Q: What is the target, and where does the binder sit on it?

A: It is a RelE/ParE family toxin from a type II toxin-antitoxin system of Euryarchaeota. The binder, a 117-residue nanobody, is modelled against a helix, the loop that follows it and a few neighbouring residues. All structures and outcomes here come from computation, not from an assay.

Q: The target sequence is: MGFRVEVHPRVVKAMKSLPPAHYERIHTLLKVLREEPVPAGIYDVKKLKGTGDLALYRVRAGEYRLIYAVDWKRDLVRVLRLESRGRAYK

The starting binder is: EVQLVESGGGLVQPGRSLTLSCAASGFTSSINVMGWYRQAPGKQRELVAAILSEFTEHADSVKGRFTISRDNAKNSIYLQMNSLRPEDTALYYCAAFRSRRRRPKYWGQGTQVTVSS

The predicted pose of the binder on its target:
Amino acid sequence: MGFRVEVHPRVVKAMKSLPPAHYERIHTLLKVLREEPVPAGIYDVKKLKGTGDLALYRVRAGEYRLIYAVDWKRDLVRVLRLESRGRAYK
Amino acid sequence: EVQLVESGGGLVQPGRSLTLSCAASGFTSSINVMGWYRQAPGKQRELVAAILSEFTEHADSVKGRFTISRDNAKNSIYLQMNSLRPEDTALYYCAAFRSRRRRPKYWGQGTQVTVSS
Repeated sequence: MGFRVEVHPRVVKAMKSLPPAHYERIHTLLKVLREEPVPAGIYDVKKLKGTGDLALYRVRAGEYRLIYAVDWKRDLVRVLRLESRGRAYK
Repeated sequence: EVQLVESGGGLVQPGRSLTLSCAASGFTSSINVMGWYRQAPGKQRELVAAILSEFTEHADSVKGRFTISRDNAKNSIYLQMNSLRPEDTALYYCAAFRSRRRRPKYWGQGTQVTVSS
């Protein structure tokens, strides 16, 4: 069992308002993060901040970007923000 | 240390198929994402396909024609290449990412695929 993924309530709320296909896209990404919090090659991942055991990342999934923190010592991913670019669900 | 060994390259006519194989050995427990890259003469090495568990991604130029797959029991990945075109001619490399890394750590020696009449 890889990482625990905790999703901020605001992100859960934002996901509920997505079209079903877009919801599934984000949900699939969350499943990937359980196995590898830095899923380079599968997704476009950028490190935003941090060194050592606590770091902040951005990952793209279609028109969305997910901002999340990884606590490498606790095997924990905290999903902080879901961003979109205009007509991201198109 | 991890070693990657590719096989399956060769000379084929346009429209034909090839299957590439890559066997991983050594300390593979820290490897999650594996993939295939290719480098054509005079061009930069580019990602062709990647796999993590059941999740895959393919470069746009090969979607619908190439399929990456994995056999965990053999610590191997494969690239099924269908409908080959002359522009697919390249040296194909197996690559593996260590956990937490955004660039591949390990590379195979490469296997040549040449598509020509």

Numbering runs sequentially along each chain, not by an antibody scheme. Each variant is built on and compared with the best design so far, the template.

Binder R100, in CDR3, lies against target W72 and hydrogen-bonds to the backbone of target G52, while its own backbone bonds to target E36. With R to N at position 100, is predicted binding tighter or looser?

A: Much looser, and the variant has no reliable placement on the target. Asparagine is probably too short to reach what arginine reaches. The starting design remains the template.

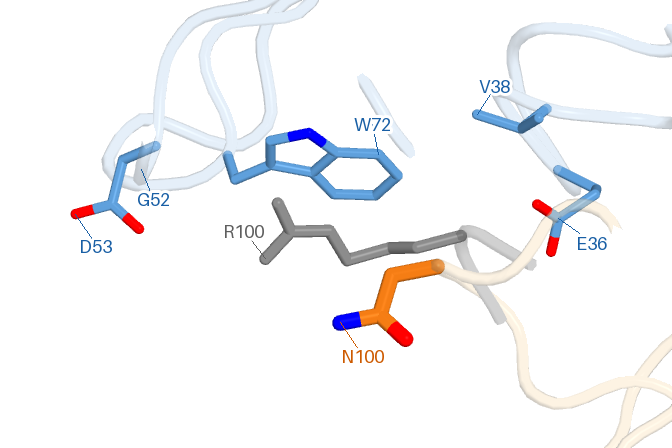
R to N at position 100, with the old side chain gray, the new one orange and target residues, including E36, G52 and W72, blue. In every panel, a dashed line is a polar contact in that particular model; the description keeps to bonds found in a majority of the models.

Q: Binder F55, in CDR2, rests on T28, K31 and V32 of the target helix. How does F to E at position 55 alter the interaction?

A: The predicted interaction is greatly diminished, with no dependable pose. Glutamate gives up the aromatic surface and may bring negative charge near target E35.

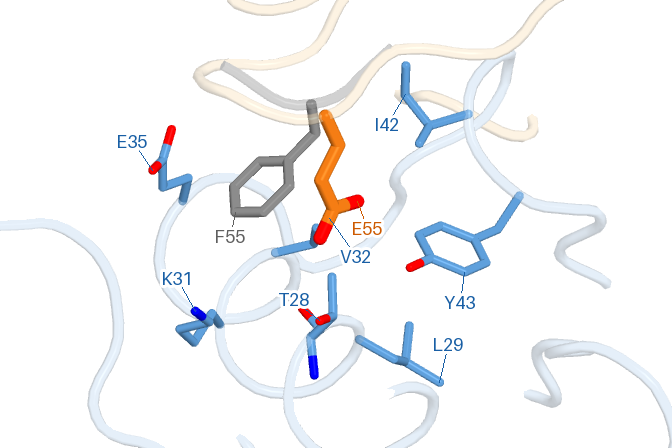
F to E at position 55, overlaid on the earlier pose beside target T28, K31, V32 and E35.

Q: True or false: with R to I at position 100, replacing the side chain that reaches target G52 and W72, the binder falls short of the template.

A: True, it is predicted to bind far less well, and its placement is uncertain. Branched, nonpolar isoleucine presumably cannot supply arginine's reach or polar contact.

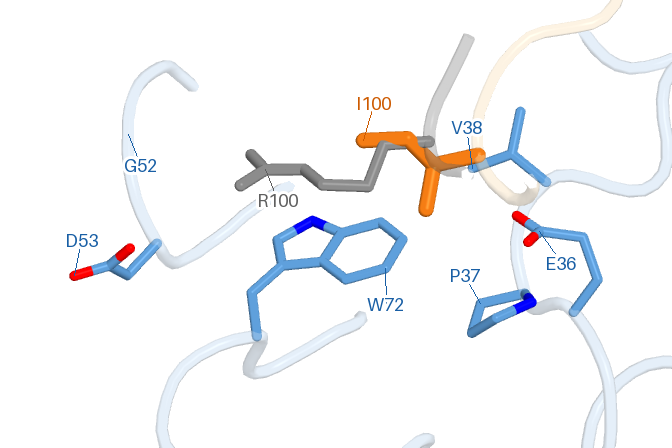
R to I at position 100, overlaid on the earlier pose near target E36, G52 and W72.

Q: Binder F97, in CDR3, sits against A40 in the target loop. Is F to L at position 97 likely to harm binding?

A: Yes, it is predicted to be very harmful, and no clear pose emerges. Leucine is still hydrophobic, so the ring's size or flat shape may be what matters.

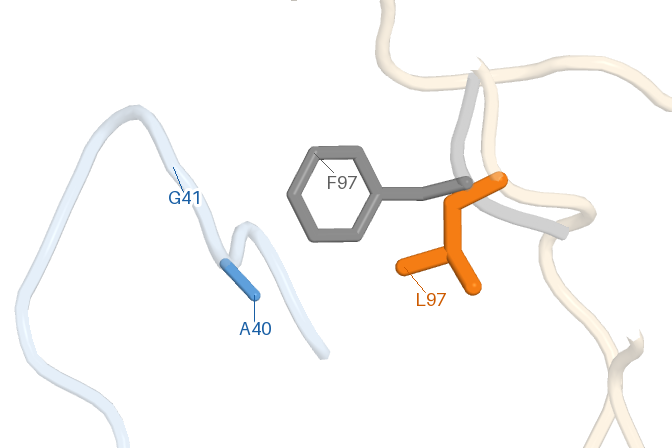
F to L at position 97, overlaid on the earlier pose by target A40 and G41.

Q: In CDR2, binder I51 only grazes target I42, while binder E57 leans on it. Do I to F at position 51 and E to L at position 57 together make a tighter or a looser binder?

A: A far looser one, by prediction. Without a trustworthy pose or either substitution alone, the loss cannot be assigned to one of them.

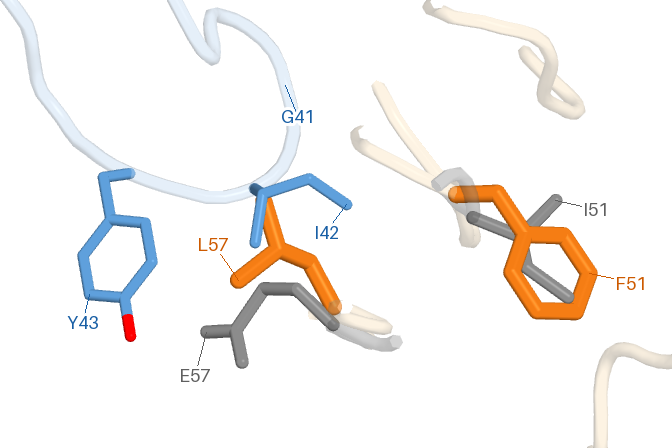
I to F at position 51 and E to L at position 57, overlaid on the earlier pose by target G41, I42 and Y43.

Q: Binder F55 meets the target helix, and binder R100 meets target E36, G52 and W72. What do F to D at position 55 and R to D at position 100 do to the interaction?

A: They sharply weaken it in the prediction, leaving the pose unresolved. Two added carboxylates plausibly suit a site bearing target E35 and E36 poorly, though their separate effects are unknown.

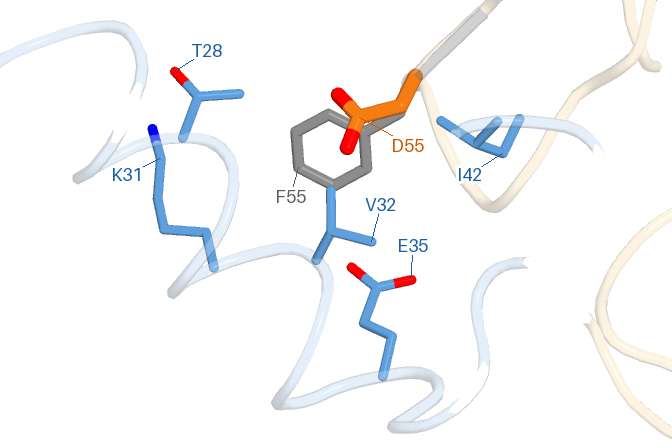
F to D at position 55, overlaid on the earlier pose beside target T28, K31, V32 and E35.

Q: True or false: F to M at position 97, replacing the ring against target A40, leaves binding weaker than the template's.

A: True, computed binding is far weaker, with no settled pose. Flexible methionine seems no better than leucine at standing in for a rigid ring.

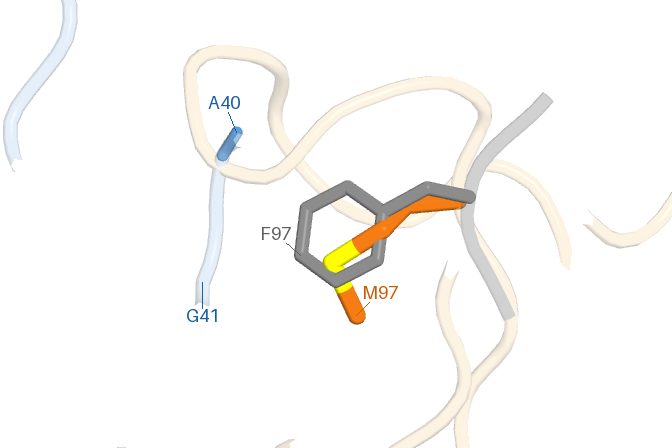
F to M at position 97, overlaid on the earlier pose by target A40 and G41.

Q: Binder A50, in CDR2, lies against target G41. Is A to I at position 50 likely to be harmful?

A: Yes, a large loss is expected, and the binder cannot be placed with confidence. Alanine against glycine implies a close approach, which isoleucine probably crowds.

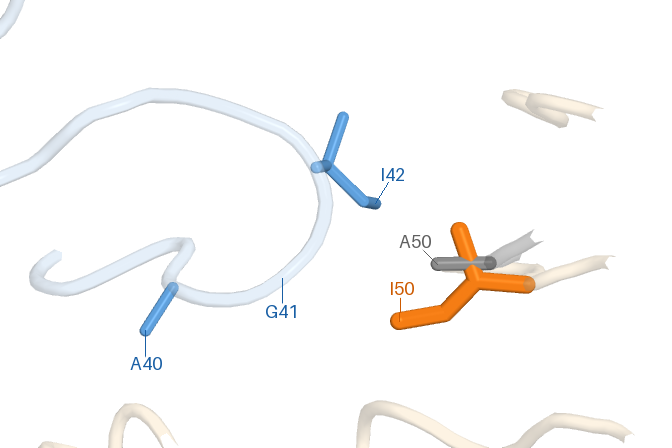
A to I at position 50, with target A40, G41 and I42.

Q: Binder N32, in CDR1, hydrogen-bonds to target E36. Is the variant with N to L at position 32 tighter or looser than the template?

A: Much looser in the prediction, with no reliable contacts to inspect. A purely nonpolar side chain is probably a poor neighbour for that carboxylate.

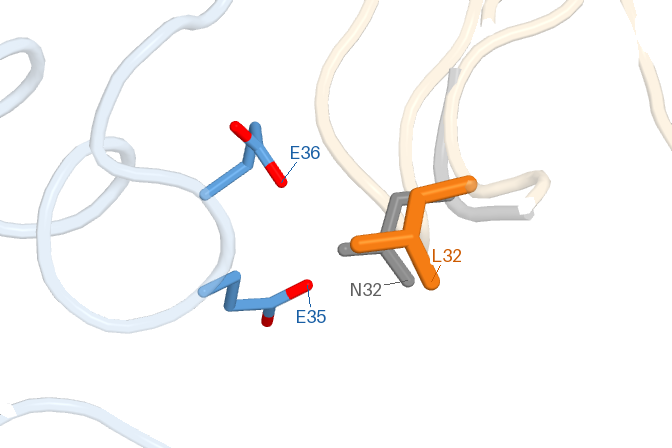
N to L at position 32, with target E35 and E36.

Q: How does R to M at position 100 alter the interaction, given the arginine's contacts with target G52 and W72?

A: The modelled interaction is greatly diminished and the pose doubtful. Methionine is long but lacks the charged, hydrogen-bonding tip, which this template appears to rely on.

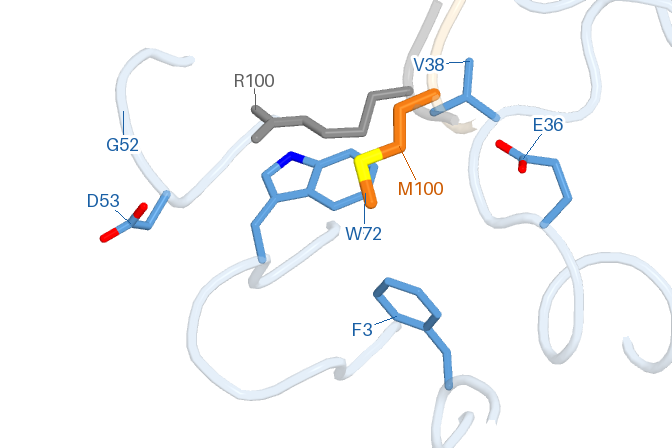
R to M at position 100, with target E36, G52, D53 and W72.

Q: Binder S99 hydrogen-bonds to target E36, next to the arginine that reaches target G52 and W72. True or false: S to N at position 99 with R to G at position 100 weakens binding.

A: True, predicted binding falls steeply, and no convincing pose remains. Either substitution could disturb how CDR3 holds target E36.

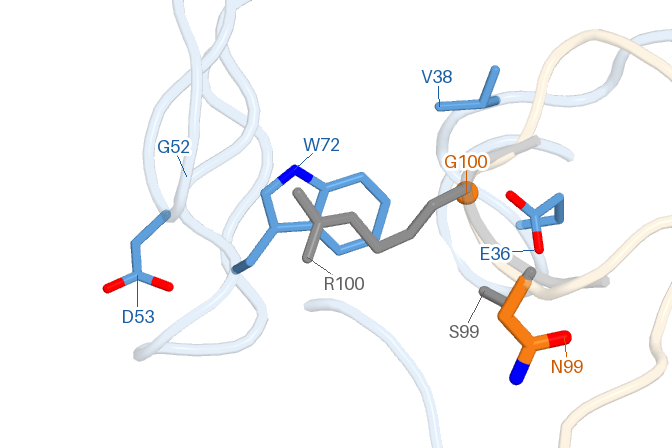
S to N at position 99 and R to G at position 100, with target E36, G52 and W72.

Q: Binder L52, in CDR2, touches target I42. Is L to F at position 52 likely to hurt?

A: Yes, it is predicted to hurt badly, leaving the binder's position unclear. The larger ring may not fit the space that leucine fills.

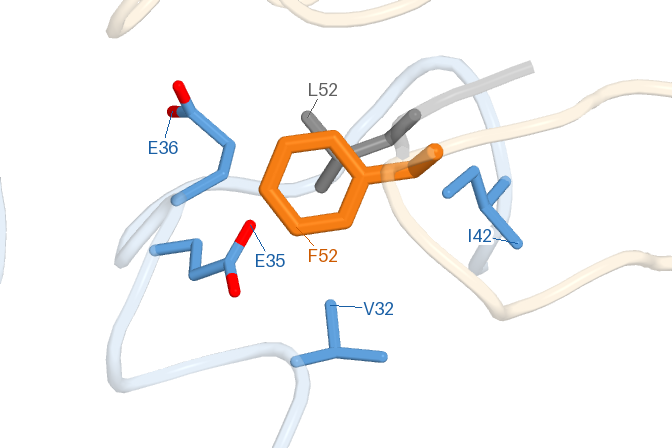
L to F at position 52, with target V32, E35, E36 and I42.

Q: R to F at position 100 puts a ring where arginine meets target W72 and G52. Tighter or looser?

A: Far looser, as computed, with no credible pose. An aromatic ring apparently does not make up for arginine's charge and hydrogen bonding, even with a tryptophan nearby.

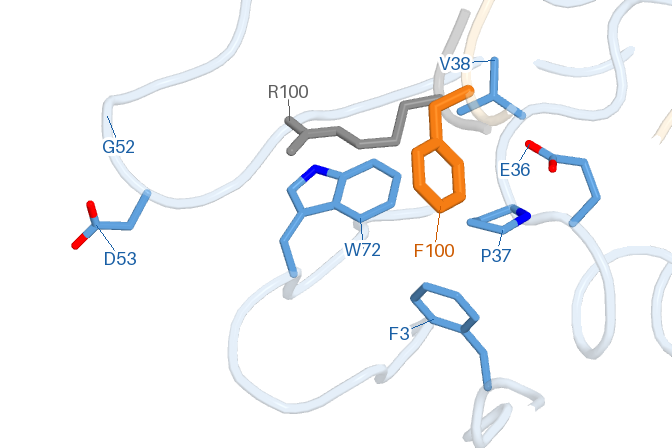
R to F at position 100, with target E36, G52 and W72.

Q: What does F to S at position 97, where the ring covers target A40, do to the interaction?

A: It is predicted to diminish greatly, and the pose is again uncertain. Leucine, methionine and serine all lose here, suggesting that this spot favors a broad aromatic face.

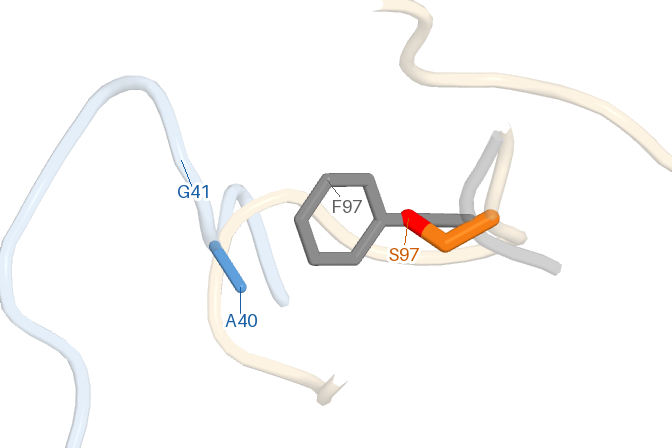
F to S at position 97, overlaid on the earlier pose by target A40 and G41.

Q: True or false: with N to R at position 32, replacing the asparagine bonded to target E36, the binder no longer matches the template's affinity.

A: False in the sense of any loss: it is predicted to bind far better. Binder R32 lies against target E36, without the former hydrogen bond. Positive charge beside the acidic target pair E35 and E36 is a likely reason, and leucine offers none. This variant becomes the template.

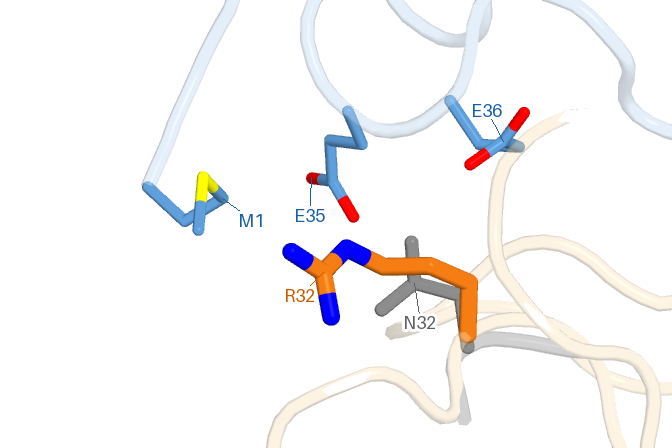
N to R at position 32, with target M1, E35 and E36.

Q: In the template carrying R32, binder L52 contacts both E36 and I42 of the target. Is L to V at position 52 likely to be harmful?

A: Yes, the predicted loss is large. Valine keeps target I42 but loses target E36, as does binder R32. Binder S53 trades its hydrogen bond to target E35 for simple contact, and binder E54 is no longer near that like charge. New contacts, from binder F97 to target G41 and binder R102 to target A40, do not compensate. The shorter side chain seems to shift the interface, so L52 stays.

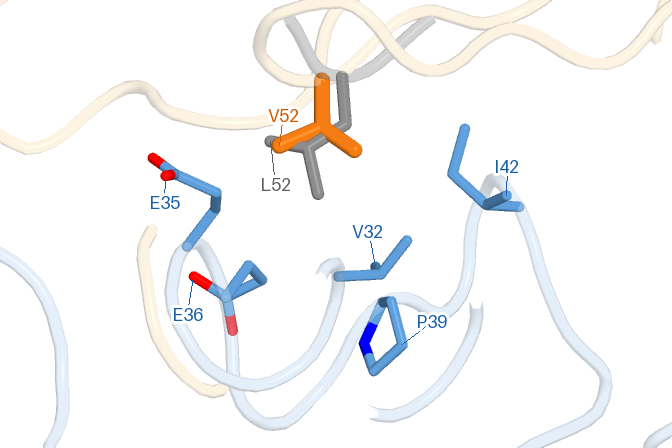
L to V at position 52, with target E35, E36 and I42.

Q: In this template too, binder S99 bonds to target E36, and binder R100 meets target E36, G52 and W72. How do S to N at position 99 and R to G at position 100 affect predicted binding here: tighter or looser?

A: Much looser. Binder N99 only brushes target E36, binder G100 keeps just the backbone bond to it, and binder V33 loses contact with target I42. Losing the serine's hydrogen bond along with the arginine's contacts may be the cause. Neither substitution is kept.

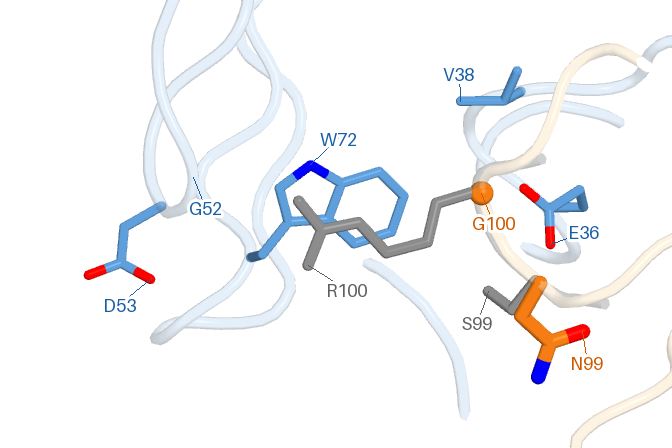
S to N at position 99 and R to G at position 100, with target E36, V38, G52 and W72.

Q: Binder F55 rests on target T28, K31 and V32, and binder R100 still meets target E36, G52 and W72. How do F to Y at position 55 and R to G at position 100 alter the interaction?

A: The predicted interaction is enhanced, and both are carried forward. Binder Y55 rests on target T28 and V32, binder G100 keeps the backbone bond to target E36, and binder R102 gains contact with target K47. Tyrosine preserves the ring, and glycine may let CDR3 settle differently, but neither can be credited alone, and the contacts do not fully explain the gain. Since glycine is tolerated here, changing binder S99 becomes a likelier cause of the previous loss.

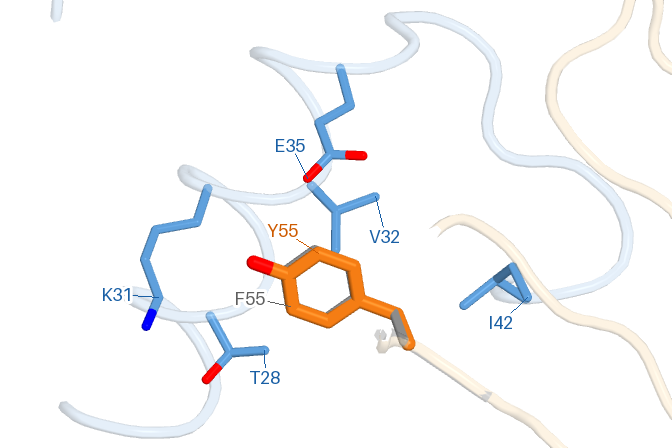
F to Y at position 55, with target T28, K31 and V32.

Q: Which design is best overall?

A: The one with N to R at position 32, F to Y at position 55 and R to G at position 100. It is predicted to bind far better than the start, with a confidently modelled interface.

Its sequence is: EVQLVESGGGLVQPGRSLTLSCAASGFTSSIRVMGWYRQAPGKQRELVAAILSEYTEHADSVKGRFTISRDNAKNSIYLQMNSLRPEDTALYYCAAFRSGRRRPKYWGQGTQVTVSS

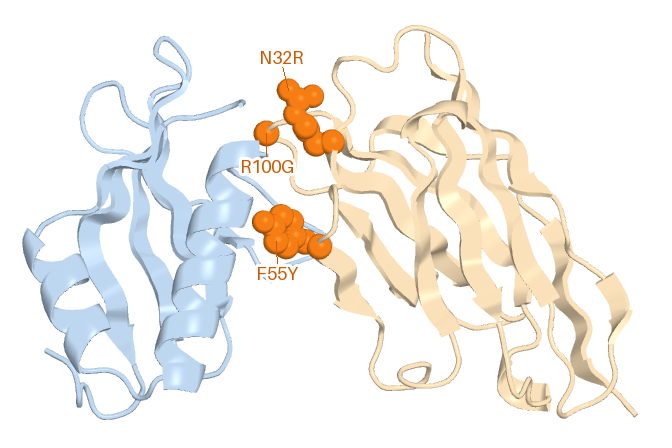
The final complex, with the target pale blue, the binder pale orange and side chains that differ from the start as orange spheres.

Q: What does this target want from a binder?

A: The predictions favor surrounding target E36 with an arginine at binder position 32, a leucine at 52, and hydrogen bonds from serine 99 and the backbone at 100. Arginine at 100 beats every replacement tried in the starting design, yet glycine serves alongside binder R32 and Y55, so that preference appears to depend on context.

Along target A40, G41 and I42, they favor a close fit: phenylalanine at binder position 97, small alanine at 50, and leucine at 52 over valine or phenylalanine. Against the target helix, they favor an aromatic ring at 55. They argue against acidic residues at 55, a nonpolar leucine at 32, extra bulk at 50 and removing the ring at 97.